# Swapping side chains on a minibinder for an ArsR-type protein

The target, an HTH arsR-type domain-containing protein from Candidatus Woesearchaeota: MRKKKRKFVDLRAQILRELKKGERTINELAKATKTNWRTVDNHITYLIGKGKVVPVLQTKYVRIYKLAEVEK

The starting binder, 91 residues long: SIEELLKQLENLIKIMEKLLSENKEVGERKKSRLKDDKEYLNDLEDEAKDVDDDEEFEEEIQQMIENFKKKLRDFLQELREELEEAEKESN

A model of the two together, with the target as the first chain:
Amino acid sequence: MRKKKRKFVDLRAQILRELKKGERTINELAKATKTNWRTVDNHITYLIGKGKVVPVLQTKYVRIYKLAEVEK
Amino acid sequence: SIEELLKQLENLIKIMEKLLSENKEVGERKKSRLKDDKEYLNDLEDEAKDVDDDEEFEEEIQQMIENFKKKLRDFLQELREELEEAEKESN
């Protein structure tokens, strides 16, 4: 039996590990996780909704994210 | 239900595929965005197969689907606006 739900959990864990190193653009996260920009964007949206990630900059051309503060 | 939500996502993508196939003026970047969105839908469908008896996972998938639906609706609106603008230029 394939363990499909581990794919999404593993991917978000990779995103969080990269963000522990500092602020990252969505393109940098896509490269680090070896997936496409749209998939990373969808997972980031989920992480923002869970309060684990916050946007630093969201423009038409650049999207930068960082880990949310520990208190929150 | 998750199955109903996934059907809604599939229908949105079908609408956008039809619009892109009928209007060659839309660039390859928009086709690439839709291809990536289809890939994500396939991943959502695969993940959804494992939600049975896992209420926390079911809630996770539902939220991811709702987030994705909003993004697809925004993309469809953007596509419609671009196609309307292209039609004005082609008298």

Binder helices 2 and 3 face a largely helical site, where the target offers aromatic F8 and Y46, basic K7, R12 and R38, and polar D41, N42 and T45. All structures and binding outcomes here are computed predictions, not measurements. Each step swaps binder residues in the parent sequence, the best design so far.

## Step 1: E47D

Q: Is E47D bad news for binding?

A: Yes, predicted binding suffers badly. In helix 2, binder E47 rests against target F8. Aspartate keeps the charge but yields no reliable pose, suggesting that reach matters.

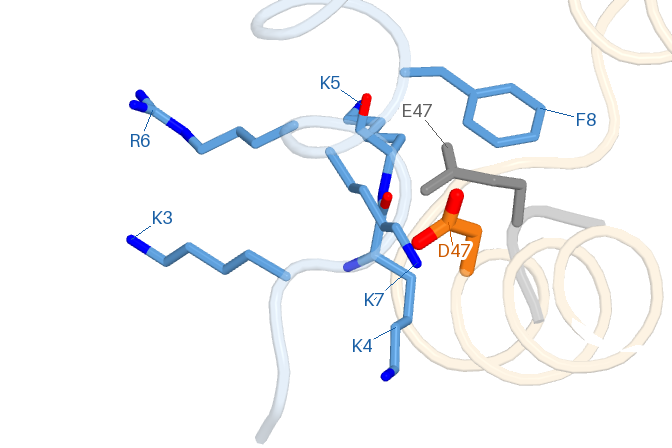
E47D overlaid on the parent's pose, with the old side chain gray, the new one orange and target K3 through F8 blue. Only one of the repeated predictions is pictured each time, with dashes for its possible hydrogen bonds; a bond that most other predictions lack is treated as absent in the text.

## Step 2: L44N

Q: Suppose L44N is introduced. What happens to binding?

A: It is predicted to weaken sharply. Binder L44, in helix 2, also touches target F8. The variant cannot be placed confidently; a polar amide probably suits that ring poorly.

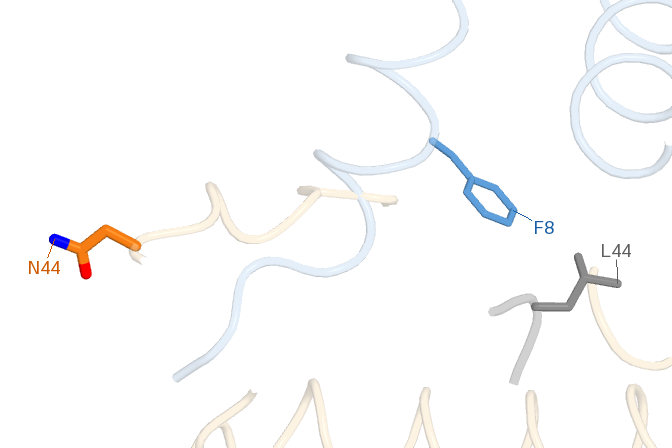
L44N on the parent's pose, beside target F8.

## Step 3: K71G

Q: Does K71G undermine what the parent sequence does well?

A: Yes, severely, in the prediction. From helix 3, binder K71 forms a salt bridge with target D41 and hydrogen bonds with N42, T45 and the D41 backbone. Glycine has no side chain to offer them, and the pose becomes uncertain.

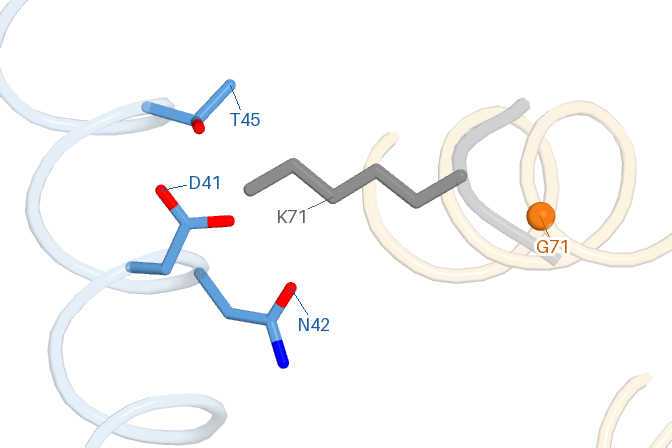
K71G on the parent's pose, with target D41, N42 and T45.

## Step 4: E60A

Q: Can E60A be considered beneficial for engaging the target?

A: No, it is modelled as highly detrimental. Binder E60, in helix 3, pairs with target R12 and lies against Y46. Alanine lacks both charge and reach, which may explain why no convincing complex emerges.

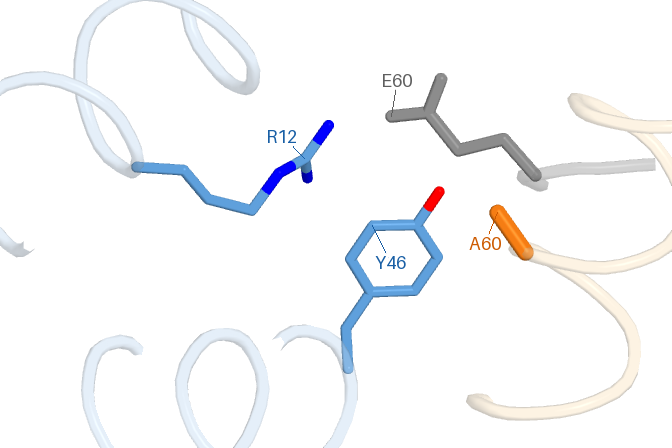
E60A on the parent's pose, with target R12 and Y46.

## Step 5: M64V

Q: Does M64V spell trouble for binding?

A: Yes, predicted binding falls steeply, with no dependable pose. Binder M64, in helix 3, nestles among target F8, H43 and Y46. Short, branched valine probably cannot fill that space as flexible methionine does.

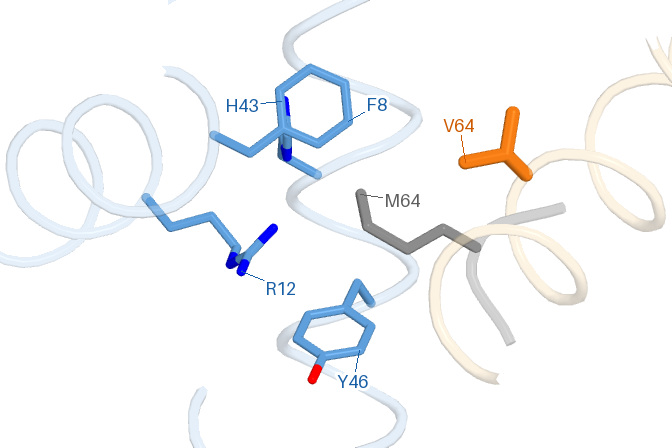
M64V on the parent's pose, among target F8, R12, H43 and Y46.

## Step 6: E60H

Q: What happens if the binder receives E60H?

A: Binding is expected to weaken greatly, and the placement is unclear. Histidine offers more bulk than alanine but also fails, hinting that target R12 needs a negative partner.

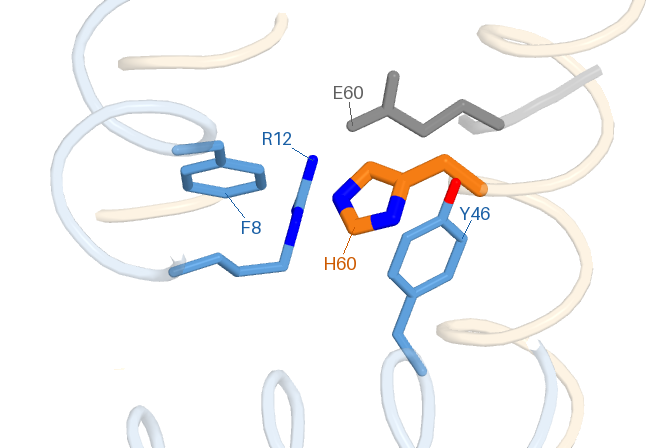
E60H on the parent's pose, near target F8, R12 and Y46.

## Step 7: D37N/Q63E

Q: Does D37N/Q63E undercut the parent sequence?

A: No, it builds on it with a large predicted gain and becomes the new parent sequence. In helix 3, binder E63 keeps glutamine's contact with target Y46 and adds a salt bridge to K50. In helix 2, binder N37 gives up the salt bridge to target R38 but still touches it.

Elsewhere, binder E47 gains a salt bridge to target R6. Binder K71 loses its hydrogen bonds to target N42 and the D41 backbone, and now leans on N42. The new charge pairs plausibly help, but neither swap can be credited alone.

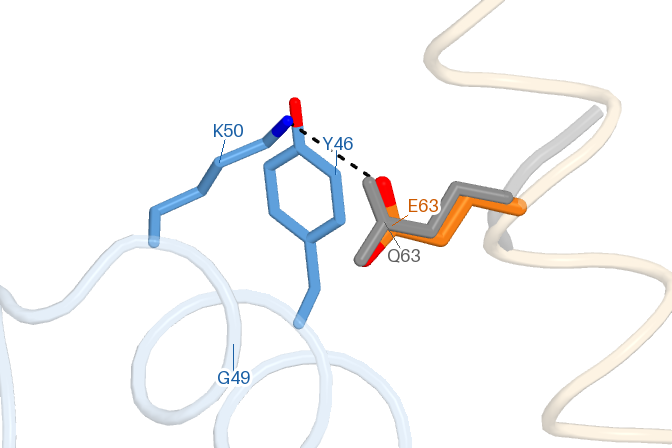
Q63E with target Y46, G49 and K50.

## Step 8: E47K/E60I

Q: Is E47K/E60I beneficial for engagement?

A: No, it is predicted to be very harmful, leaving no trustworthy pose. Both binder glutamates now pair with target R6, and E60 also with target R12. Lysine brings a like charge and isoleucine none, presumably dismantling this network.

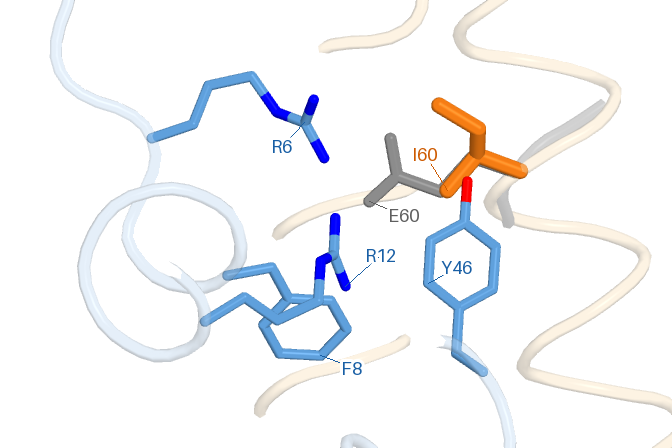
E60I on the parent's pose, with target R6, F8, R12 and Y46.

## Step 9: E47P/E63Q

Q: Is E47P/E63Q bad news at this interface?

A: Yes, computed binding drops heavily and the pose is unresolved. Binder E47 pairs with target R6 and hydrogen-bonds to the K7 and F8 backbone. Proline removes that carboxylate and may bend helix 2, while E63Q removes the charge facing target K50. Either could contribute.

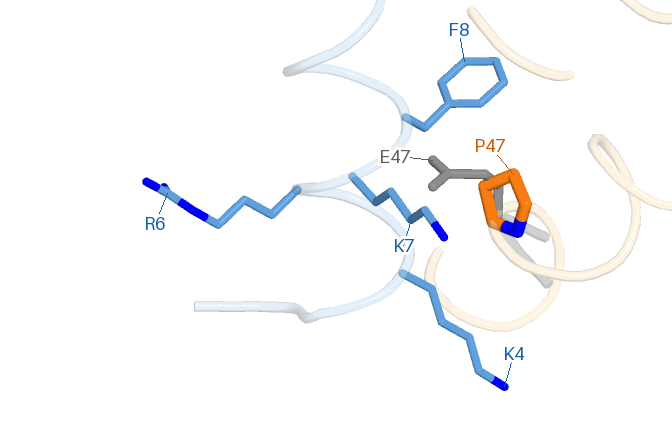
E47P with target K4, R6, K7 and F8.

## Step 10: D36E

Q: Suppose D36E is introduced. How does binding respond?

A: It is predicted to improve, and the swap joins the parent sequence. In helix 2, binder E36 keeps aspartate's contacts with target N36 and R38 and adds a hydrogen bond to the R38 backbone, probably through its longer reach.

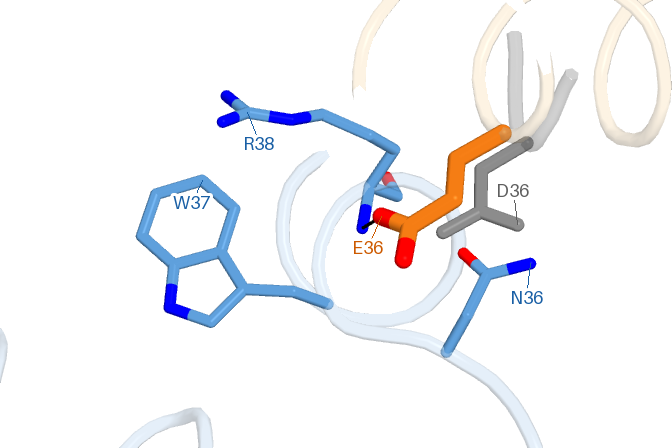
D36E with target N36, W37 and R38.

## Step 11: Q62M/L72V

Q: Does Q62M/L72V undermine the parent sequence?

A: No, predicted binding keeps pace, but the swaps are not retained. Neither helix 3 position steadily touches the target, before or after. New contacts elsewhere, with target R6 and R38, bring no clear benefit.

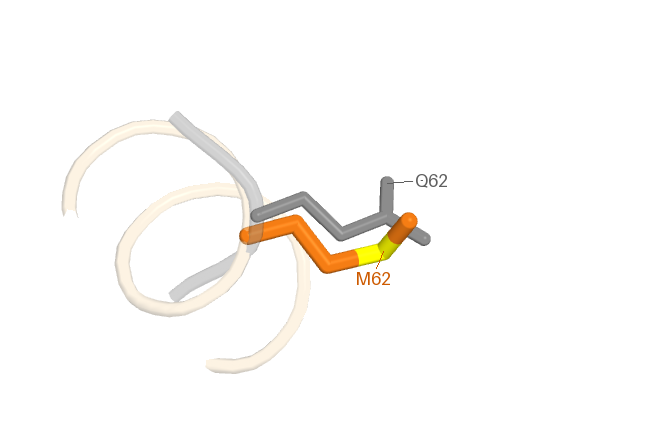
Q62M, with no target residue close enough to draw.

## Step 12: E60D

Q: Can E60D be regarded as beneficial?

A: No, it is detrimental in the prediction. Binder D60 still touches target Y46, adding a hydrogen bond to it and a salt bridge to K50, but the bridges to R6 and R12 disappear. Packing by binder D50, E63 and M64 also thins. Charge alone seems insufficient without glutamate's length.

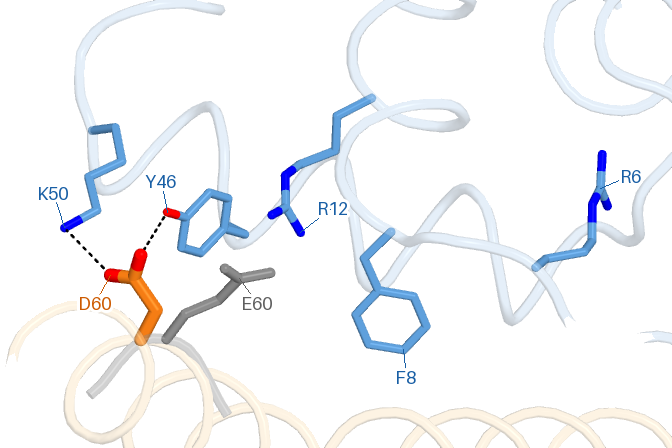
E60D with target R6, F8, R12, Y46 and K50.

## Step 13: Y40F

Q: Is Y40F bad news for binding?

A: No, the prediction is neutral, and the parent sequence stays. Either ring on binder helix 2 sits against target F8, T39 and N42, so the hydroxyl appears dispensable.

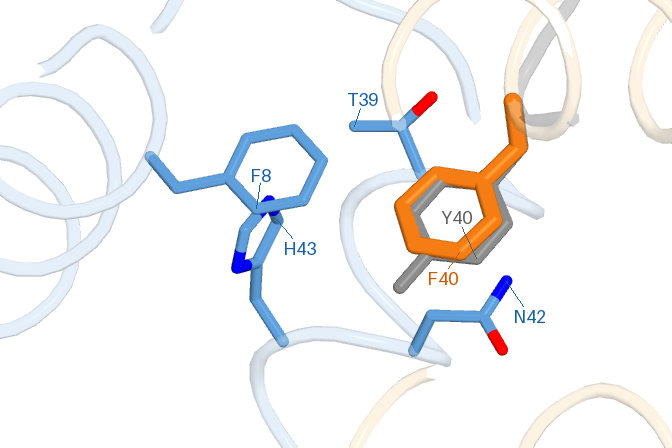
Y40F with target F8, T39, N42 and H43.

## Step 14: E66R

Q: What happens to binding with E66R?

A: Little change is expected, and the swap is set aside. Neither side chain at this helix 3 position holds a target contact, which may be why reversing the charge is tolerated.

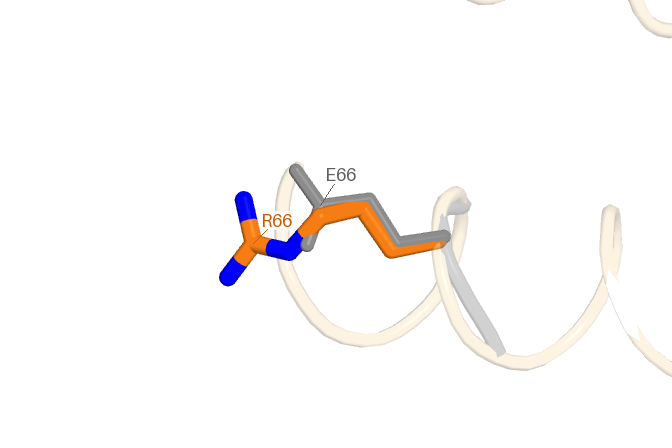
E66R, with no target residue within drawing range.

## Step 15: R33L/E60D

Q: Does R33L/E60D erode the parent sequence's strengths?

A: Yes, predicted binding is far weaker. Binder D60 again loses the bridges to target R6 and R12. In helix 2, binder R33 lies against target R38 despite their like charges, whereas leucine only grazes target W37. The drop exceeds that of E60D alone, suggesting arginine is useful here, at least alongside D60.

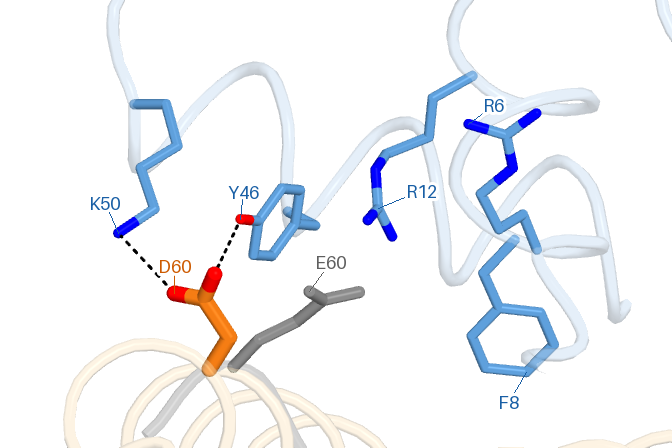
E60D beside target R6, F8, R12, Y46 and K50.

## Step 16: D54N/E60D

Q: Does D54N/E60D benefit engagement?

A: No, it is computed to be inconsequential and is not kept. Binder D60 again trades target R6 and R12 for K50. D54N, in a binder loop, seems to offset that cost, but neither residue there steadily meets the target, so the contacts do not explain why.

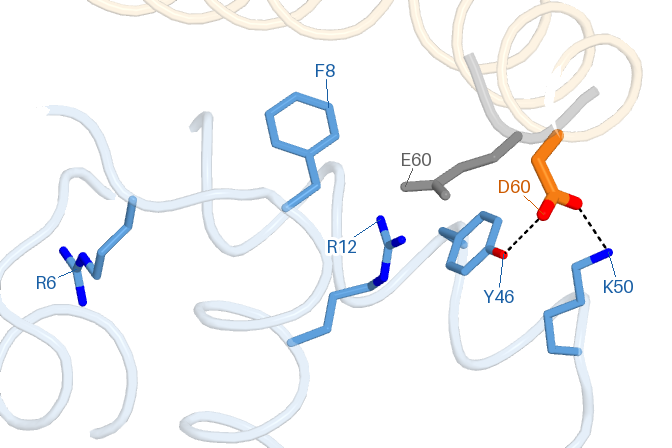
E60D among target R6, F8, R12, Y46 and K50.

## Step 17: F68A/L72V

Q: Does F68A/L72V spell trouble?

A: No, predicted binding holds level, and the parent sequence stands. In helix 3, binder position 68 only brushes target N42 and position 72 has no lasting contact, before or after, so trimming them probably costs the interface little.

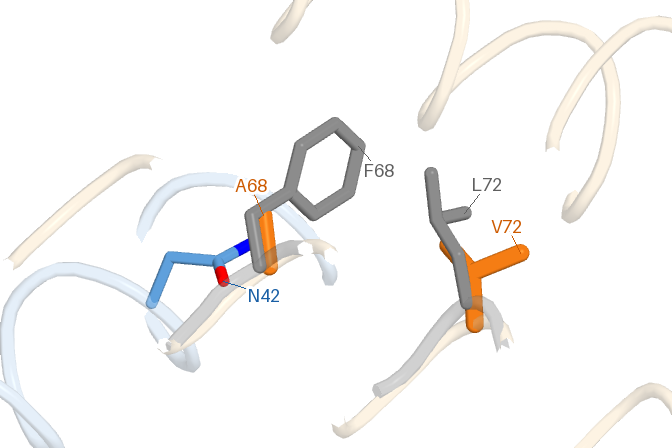
F68A/L72V with target N42.

## Step 18: D43Y/E60M

Q: Suppose D43Y/E60M is introduced. What follows?

A: Binding is predicted to weaken drastically, with no credible pose. In helix 2, binder D43 pairs with target K7 and touches F8, while binder E60 bridges target R6 and R12. Uncharged replacements likely strand those basic residues, though each swap's share is unknown.

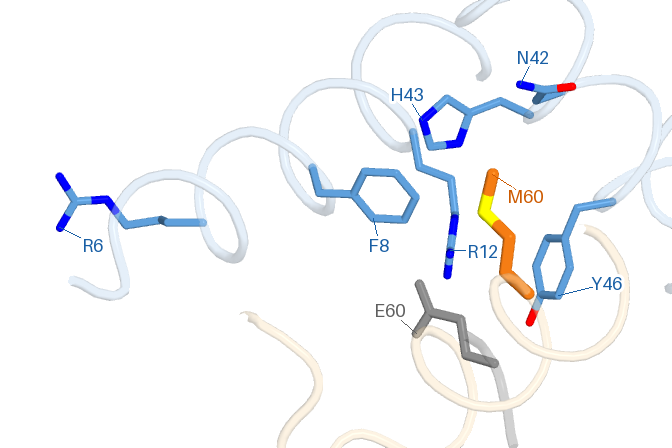
E60M on the parent's pose, with target residues including R6, F8, R12 and Y46.

## Step 19: S21K/Y40F

Q: Does S21K/Y40F undermine the parent sequence?

A: No, it keeps pace in the prediction, without replacing it. Binder position 21, in helix 1, has no steady target contact either way, and F40 again preserves tyrosine's packing.

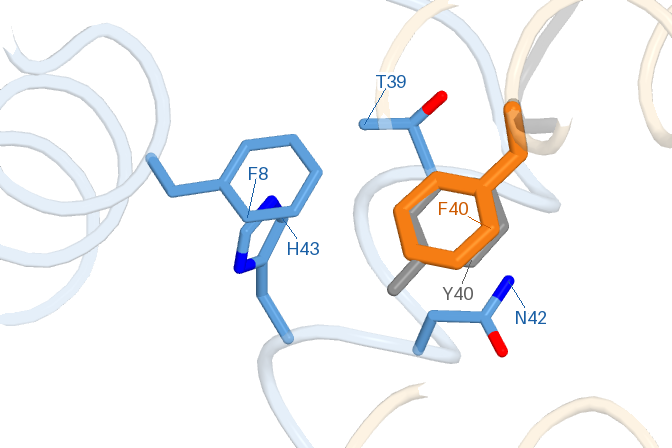
Y40F beside target F8, T39, N42 and H43.

## What this target wants from a binder

The best design, predicted to bind far better than the start, carries D36E/D37N/Q63E: SIEELLKQLENLIKIMEKLLSENKEVGERKKSRLKENKEYLNDLEDEAKDVDDDEEFEEEIQEMIENFKKKLRDFLQELREELEEAEKESN

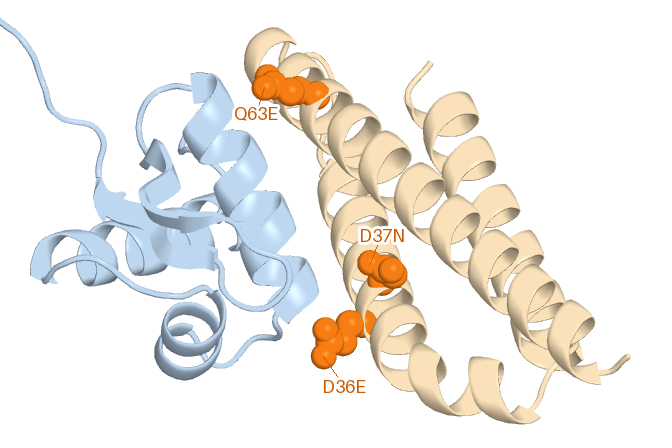
The final complex, with the target pale blue, the binder pale orange and side chains changed from the start as orange spheres.

The predictions favor long acidic side chains facing the target's basic residues: binder E47 for target R6, E60 for target R6 and R12, and E36 for the backbone of target R38. Binder E63 opposite target K50 fits this pattern, though its gain is seen only together with D37N.

They also favor hydrophobic cover for target F8 from binder L44 and M64, with tyrosine or phenylalanine serving at position 40. Binder K71 supplies the positive charge for target D41.

The changes to avoid, by these predictions, are shortening or neutralizing binder E47 and E60, making L44 polar, shrinking M64 and stripping away K71's side chain.